The target is a bacterial polymerase beta nucleotidyltransferase domain-containing protein.

Target sequence: MITDYERNVILQYAKKYNVSSVLLFGSSIEEEGANDIDLGVRGIEKKLFFKFYAELVKHLSKPVDLVDLSRKSLFNDIVEETGVRIYG

Starting nanobody, numbered sequentially along the chain: QVQLVESGGGLVQAGGSLRLSCAASGFSIRNSIVYWYRQAPGKEREWVAAIDSDGDSPRYADSVKGRFTISRDNAKNTVYLQMNSLKPEDTAVYYCNVLREDDDDDLYRYWGQGTQVTVSA

Structure prediction before any mutation:
């Protein structure tokens, strides 16, 4: 699980970068005090993805794993099926 | 050929200092986020520090704040971890990890092979 502060940071920058949706996946869904923040995003311009990633790294106190779900992969399909949508 | 090479590890007494380097070749670190991780025997890999592409907002794990400093030298294509006031608990293999953006806005993530740091009591 993520804190209210972490959620607010993620949503703030998702809005700033015109992200369509954000999913929380992995241990971040179930575990309080998870060691990292695992996010899948959809509908972000390719040129903005790294900037969005960098903003999250800058403002969160845990490491962030950010995946662009617009690309096709078996991993991304799993994230889409198992993730919890927190924005969009 | 892309390569990350960590160096600067070694054996040091508690209270001592080491400076780790992560030298990149085959790409420029200018458009990259660089992380240091560490892994002690029998433990999961843990994050230590991060520095973004412009270097003005370094971030640290609570366990190392005030003792470790991450920095980058884009001209030397190298990231550093200055480790001061070392404790036996800092004993681990230290890894650098680079997330970079290329000219086509594609992202790549690279890991180095690690450098051993051993802090004796």
């Amino acid at each position: 699980m993520i804190t209210d502060y972490e959620r607010n940071v993620i949503l703030q920058y998702a809005k700033k970068y015109n992200v369509s949706s954000v999913l929380l996946f992995g241990s971040s869904i179930e575990e309080e005090g998870a060691n990292d923040i695992d996010l899948g995003v959809r509908g972000i311009e390719k040129k903005l993805f790294f900037k969005f990633y960098a903003e999250l790294v800058k403002h969160l106190s845990k490491p962030v794993d950010l995946v662009d779900l617009s690309r096709k992969s078996l991993f991304n399909d799993i994230v889409e099926e198992t993730g919890v949508r927190i924005y969009g | 050929q892309v390569q990350l090479v960590e160096s600067g590890g070694g054996l040091v007494q508690a209270g001592g200092s080491l400076r780790l380097s992560c030298a990149a070749s085959g790409f420029s670190i200018r458009n990259s986020i660089v992380y240091w991780y560490r892994q002690a025997p029998g433990k999961e890999r843990e994050w230590v520090a991060a520095i973004d592409s412009d270097g003005d907002s370094p971030r640290y794990a609570d366990s190392v704040k005030g003792r470790f400093t991450i920095s980058r030298d884009n001209a030397k294509n190298t990231v550093y971890l200055q480790m001061n006031s070392l404790k036996p608990e800092d004993t681990a293999v230290y890894y650098c990890n680079v997330l970079r953006e290329d000219d086509d806005d594609d992202l790549y993530r690279y890991w180095g092979q690690g450098t051993q740091v051993t802090v004796s009591a």

All structures and effects on binding are computed estimates that no experiment has tested.

What does R59K do to the starting binder, whose CDR2 residue Arg59 only grazes the target from Val57 to Ser61? The modelled interface improves, and this mutant becomes the template. Lys59 packs against target Lys58 and hydrogen-bonds to its backbone, perhaps because an amine fits there more easily than a broad guanidinium group.

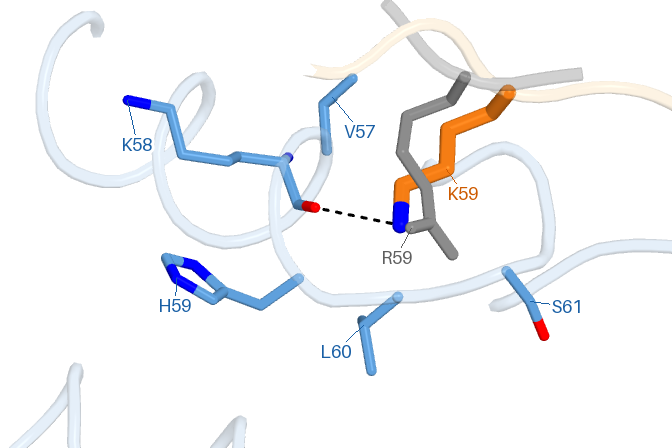
R59K near target Val57 to Ser61, with the old side chain gray, the new one orange and target residues blue. The close-ups each come from a single predicted structure, whose polar contacts are dashed; some don't hold up in repeat predictions, and the text doesn't count them.

In CDR3, Asp105 lies against target Lys46 and Lys47, so how does D105Y fare? It is computed to be favorable and joins the template. Tyr105 touches the same lysines, and its ring probably covers their hydrocarbon stems better than aspartate does.

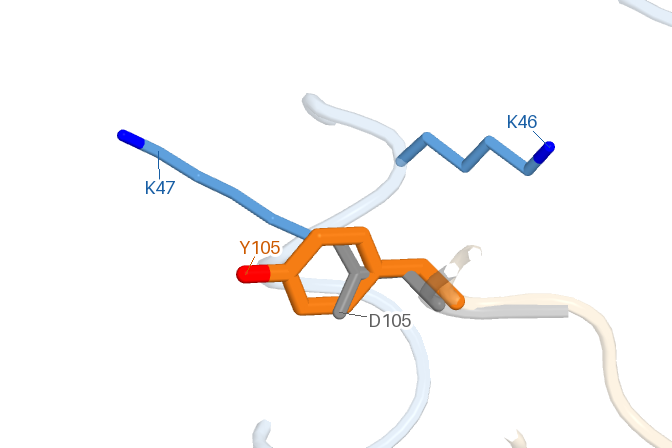
D105Y beside target Lys46 and Lys47.

What follows from D52N/Y105L/L107D, given that Asp52 brushes target Lys58, Tyr105 rests on Lys46 and Lys47, and Leu107 on Phe49 and Phe50? The modelled interface deteriorates sharply. Asn52 bonds to the target's Ala54 backbone and touches Val57, but Leu105 and Asp107 find no stable partners. Lost CDR3 packing is a plausible cause, though no replacement can be singled out.

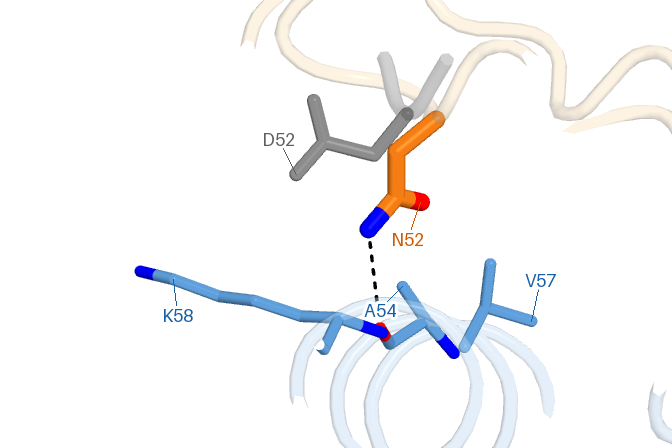
D52N with target Ala54, Val57 and Lys58.

Can L107Y take over the leucine's packing against target Phe49 and Phe50? The replacement is computed to be unfavorable. Tyr107 keeps Phe49 but loses Phe50, suggesting that a flat ring fits this spot less well than a branched aliphatic chain.

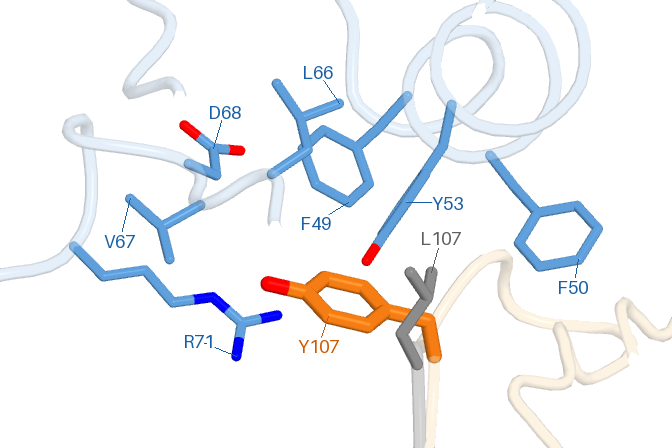
L107Y among target Phe49, Phe50, Tyr53 and their neighbors.

Leu99 in CDR3 touches target Phe50 and Tyr53; what comes of L99I? The modelled interface improves, giving a new template. Ile99 retains only Tyr53 and binder Arg109 loses its bond to that residue, but binder Ser53 now meets Phe50, while binder Tyr35 packs on Pro63 and bonds to the Val64 backbone. The altered branching may let the surrounding surface settle better.

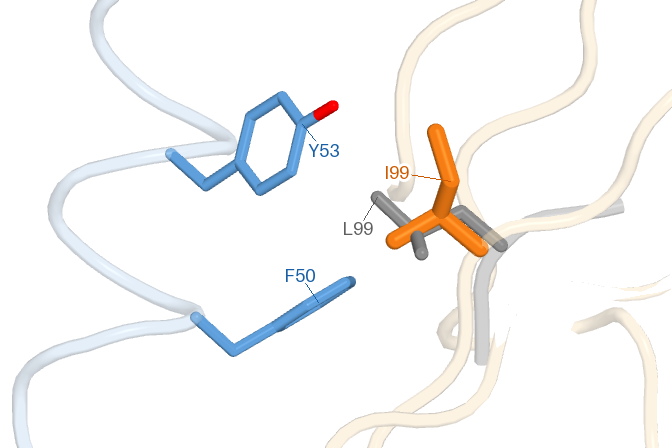
L99I with target Phe50 and Tyr53.

How does Y35P affect the CDR1 tyrosine's hold on target Pro63 and the Val64 backbone? The modelled interface deteriorates greatly. The binder adopts a different pose, with Pro35 against target Tyr53. Proline lacks the tyrosine's reach and hydroxyl, and may also distort the binder's strand.

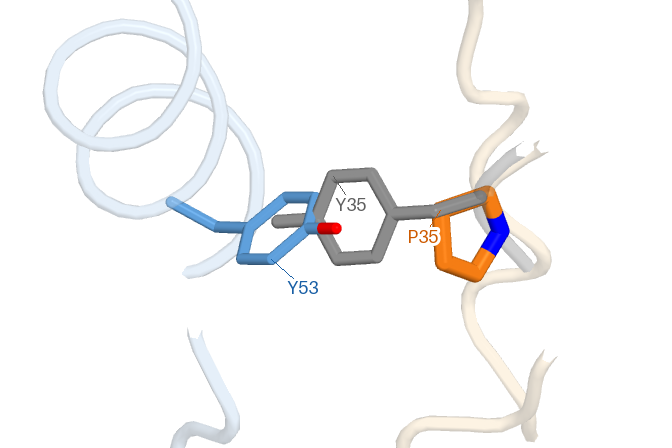
Y35P near target Tyr53, with the two binders superimposed.

What about D104S, where the binder's backbone hydrogen-bonds to target Lys46? The modelled interface is essentially unchanged, and the template stays. Ser104 keeps the bond, as expected for a main-chain contact, although binder Asp106 loses a salt bridge to target Arg71.

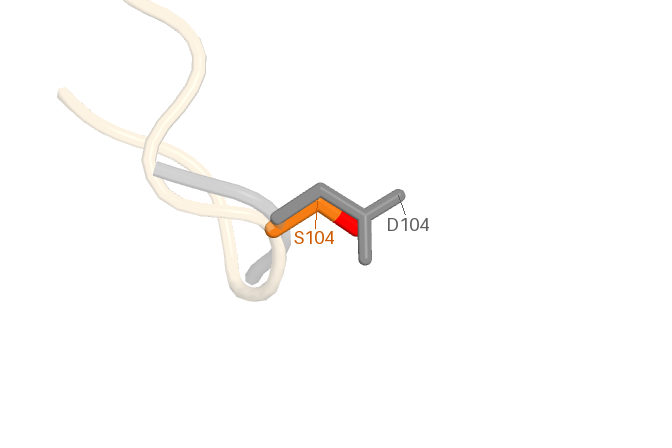
D104S, with no target residue close enough to be drawn.

Binder Asn31, Ser32 and Arg100 each skim target Phe50, so what is the effect of N31L/S32Y/R100W? The mutant is computed to be strongly unfavorable. No reliable pose emerges, so there are no contacts to interpret; the added bulk may crowd the loops.

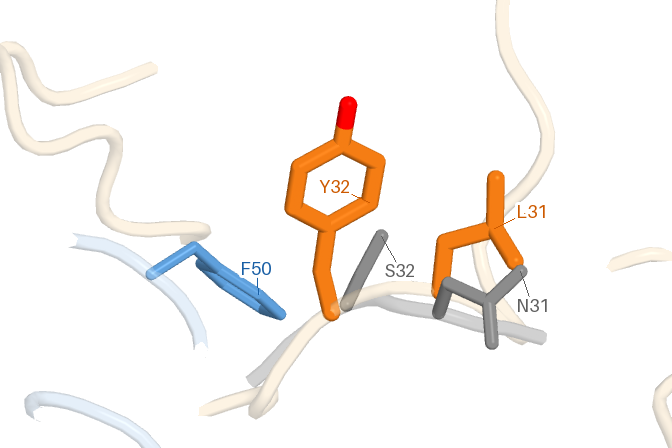
N31L and S32Y near target Phe50, with the mutant laid onto the template's pose.

How does Y35L/D54I/Y105F perform, when Tyr35 holds target Pro63 and Val64, Asp54 forms a salt bridge with Lys58, and Tyr105 covers Lys46 and Lys47? The modelled interface deteriorates badly. Phe105 preserves its packing, but Leu35 and Ile54 make no lasting contact, which points toward those positions without separating them.

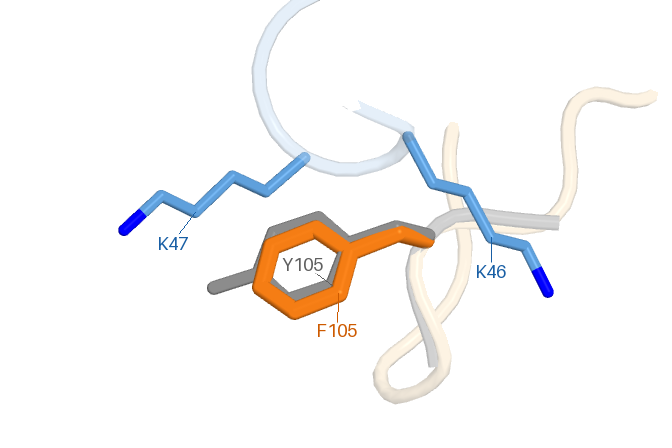
Y105F, from the combined mutant, with target Lys46 and Lys47.

And Y105F alone, which removes the hydroxyl from the ring lying on target Lys46 and Lys47? It is computed to be about neutral and is not adopted. Phe105 packs on both lysines, so the ring seems to be what counts, and the previous mutant's trouble probably lies in its other replacements.

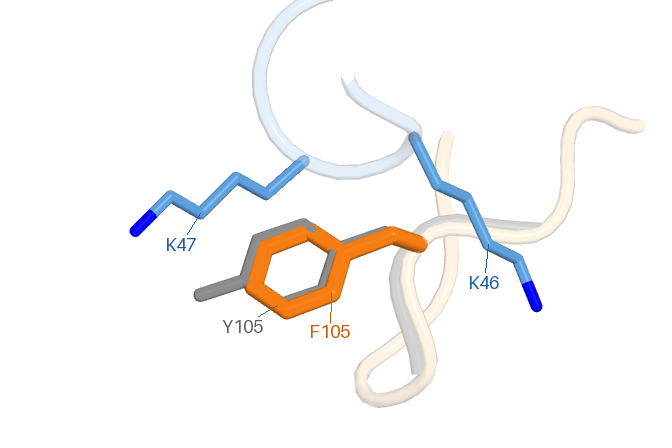
Y105F alone beside target Lys46 and Lys47.

Glu101 in CDR3 rests against target Phe50; how does E101L compare? The modelled interface deteriorates steeply. Leu101 still touches Phe50, so the contacts do not explain the result. Glutamate's charge may suit the nearby target Lys46 and Lys47, or support the loop's shape.

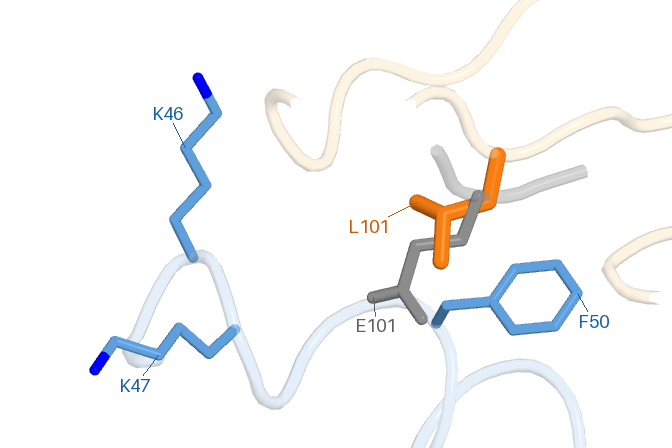
E101L with target Lys46, Lys47 and Phe50.

Does Y35H stand in for the tyrosine at target Pro63 and Val64? This replacement is computed to be unfavorable. His35 hydrogen-bonds to target Tyr53 instead, and binder Ser53, Asp106 and Leu107 each lose contact with a partner. The smaller ring apparently cannot span the distance to Val64.

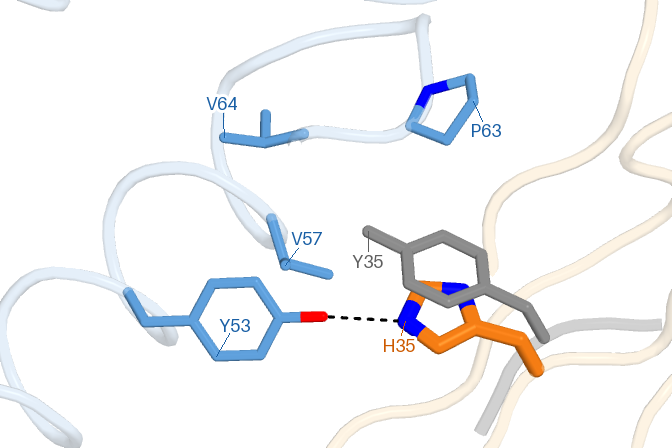
Y35H among target Tyr53, Val57, Pro63 and Val64.

What happens with S53R, at a CDR2 serine that touches target Phe50? The modelled interface holds roughly steady, and the template is retained. Arg53 reaches Ala54 as well as Phe50, but binder Ser57 slips off Lys58, so gain and loss may cancel.

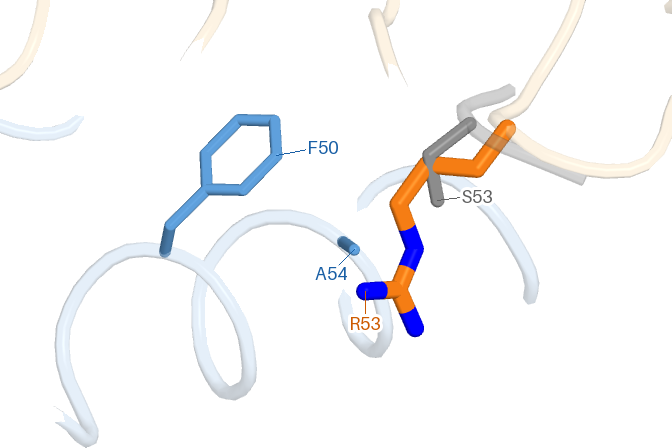
S53R with target Phe50 and Ala54.

Ser57 packs on target Lys58, Glu101 on Phe50, and Arg109 forms a salt bridge with Asp65 and bonds to the Leu66 backbone; where does S57D/E101W/R109Y lead? It is computed to be highly unfavorable, with no dependable pose. Losing Glu101 is suspect, given E101L, and tyrosine cannot supply Arg109's charge, but their shares are unknown.

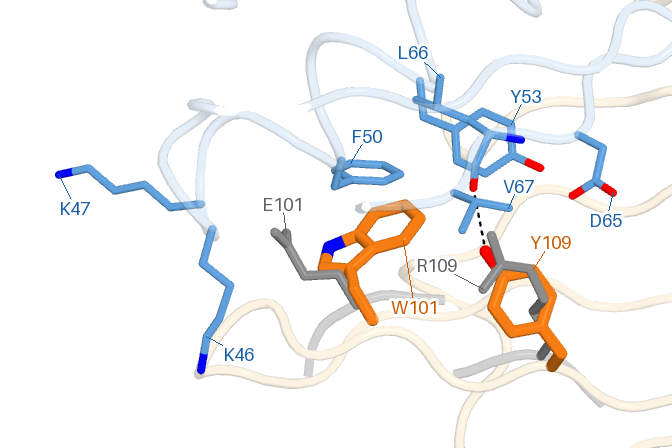
E101W and R109Y with target residues including Phe50, Tyr53, Asp65 and Leu66.

What results from S53P/G55D/D104S, where Ser53 touches target Phe50, Gly55 has no regular partner, and the Asp104 backbone bonds to Lys46? The modelled interface improves, and all these replacements enter the template. Pro53 packs on Phe50 and Ala54, Asp55 stays free, and Ser104 keeps the backbone bond. Binder Asp52, Lys59 and Arg109 gain contacts with target Lys58, the Val57 backbone and Tyr53, respectively. Since D104S alone was neutral, the benefit probably comes from CDR2, through a stiffer loop, added negative charge near Lys58, or both.

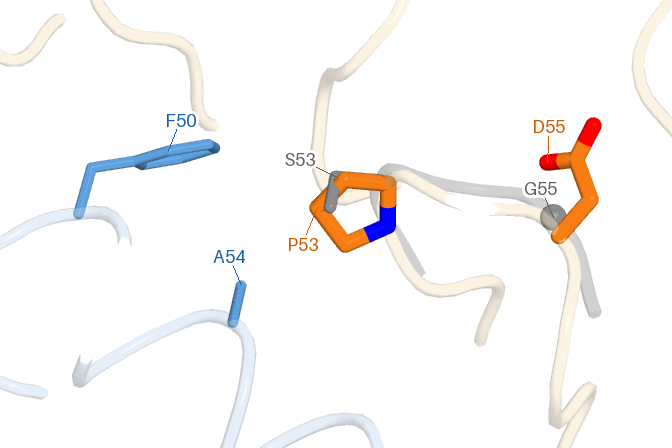
S53P and G55D near target Phe50 and Ala54.

Does S104A matter to the bond between the binder's backbone and target Lys46? The replacement is computed to make little difference and is not kept. Ala104 makes the same bond, again suggesting that this side chain contributes little.

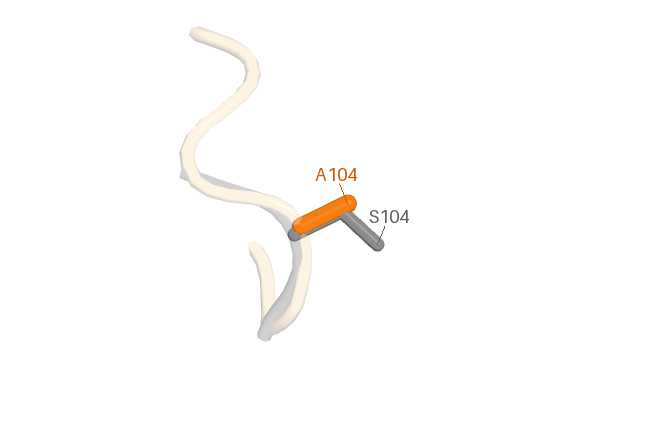
S104A, with no target residue within drawing range.

Ser32 grazes target Phe50, Ile33 packs on Phe50, Tyr53 and Val57, and Tyr35 engages Pro63 and Val64; what does S32M/I33M/Y35F do? The modelled interface deteriorates severely, leaving no trustworthy pose. Phenylalanine cannot make the tyrosine's hydroxyl bond, but the methionines could equally be responsible.

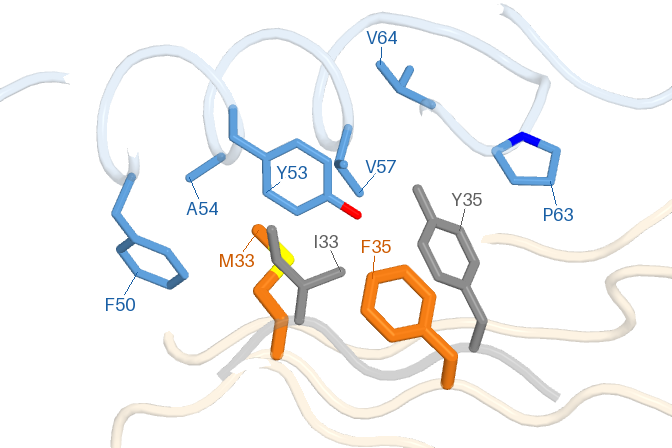
I33M and Y35F with target residues including Phe50, Tyr53, Val57, Pro63 and Val64.

The best design overall carries S53P/G55D/R59K/L99I/D104S/D105Y. It is computed to be far more favorable than the start, with a confidently predicted interface.

Final sequence: QVQLVESGGGLVQAGGSLRLSCAASGFSIRNSIVYWYRQAPGKEREWVAAIDPDDDSPKYADSVKGRFTISRDNAKNTVYLQMNSLKPEDTAVYYCNVIREDDSYDLYRYWGQGTQVTVSA

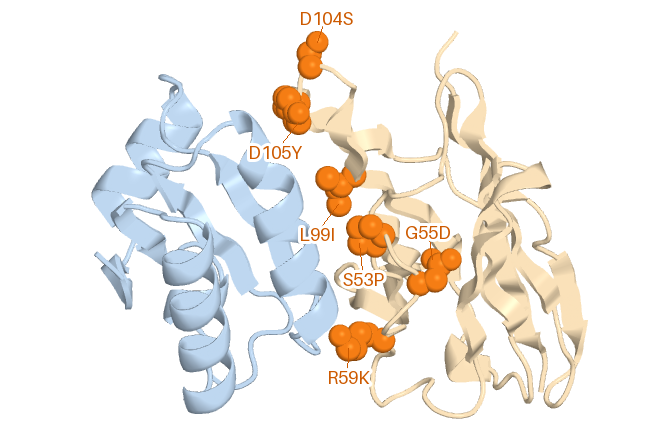
The final complex, with the target pale blue, the binder pale orange and side chains that differ from the start as orange spheres.

The predictions favor covering the target's helical patch of Phe49, Phe50, Tyr53, Ala54 and Val57 with compact nonpolar side chains: Ile33, Pro53, Ile99 and Leu107 of the binder. Binder Tyr35 supplies the reach and hydroxyl to engage Pro63 and the Val64 backbone, beside framework Trp47, while Arg109 links to target Tyr53, Asp65 and Leu66.

Around the target's lysines, the models favor both charge pairing and packing. Binder Asp54 and Asp56 pair with Lys58, Asp106 pairs with Lys46, and an aromatic ring at 105 lies across Lys46 and Lys47. Lysine is preferred to arginine at binder position 59, where it bonds to the target backbone, and position 104 accepts aspartate, serine or alanine.

The predictions argue against shortening Tyr35, putting tyrosine at 107, or trading Glu101 for a hydrophobic residue. Adding bulk at several loop positions at once also fares poorly, although those combinations do not reveal which replacement to avoid.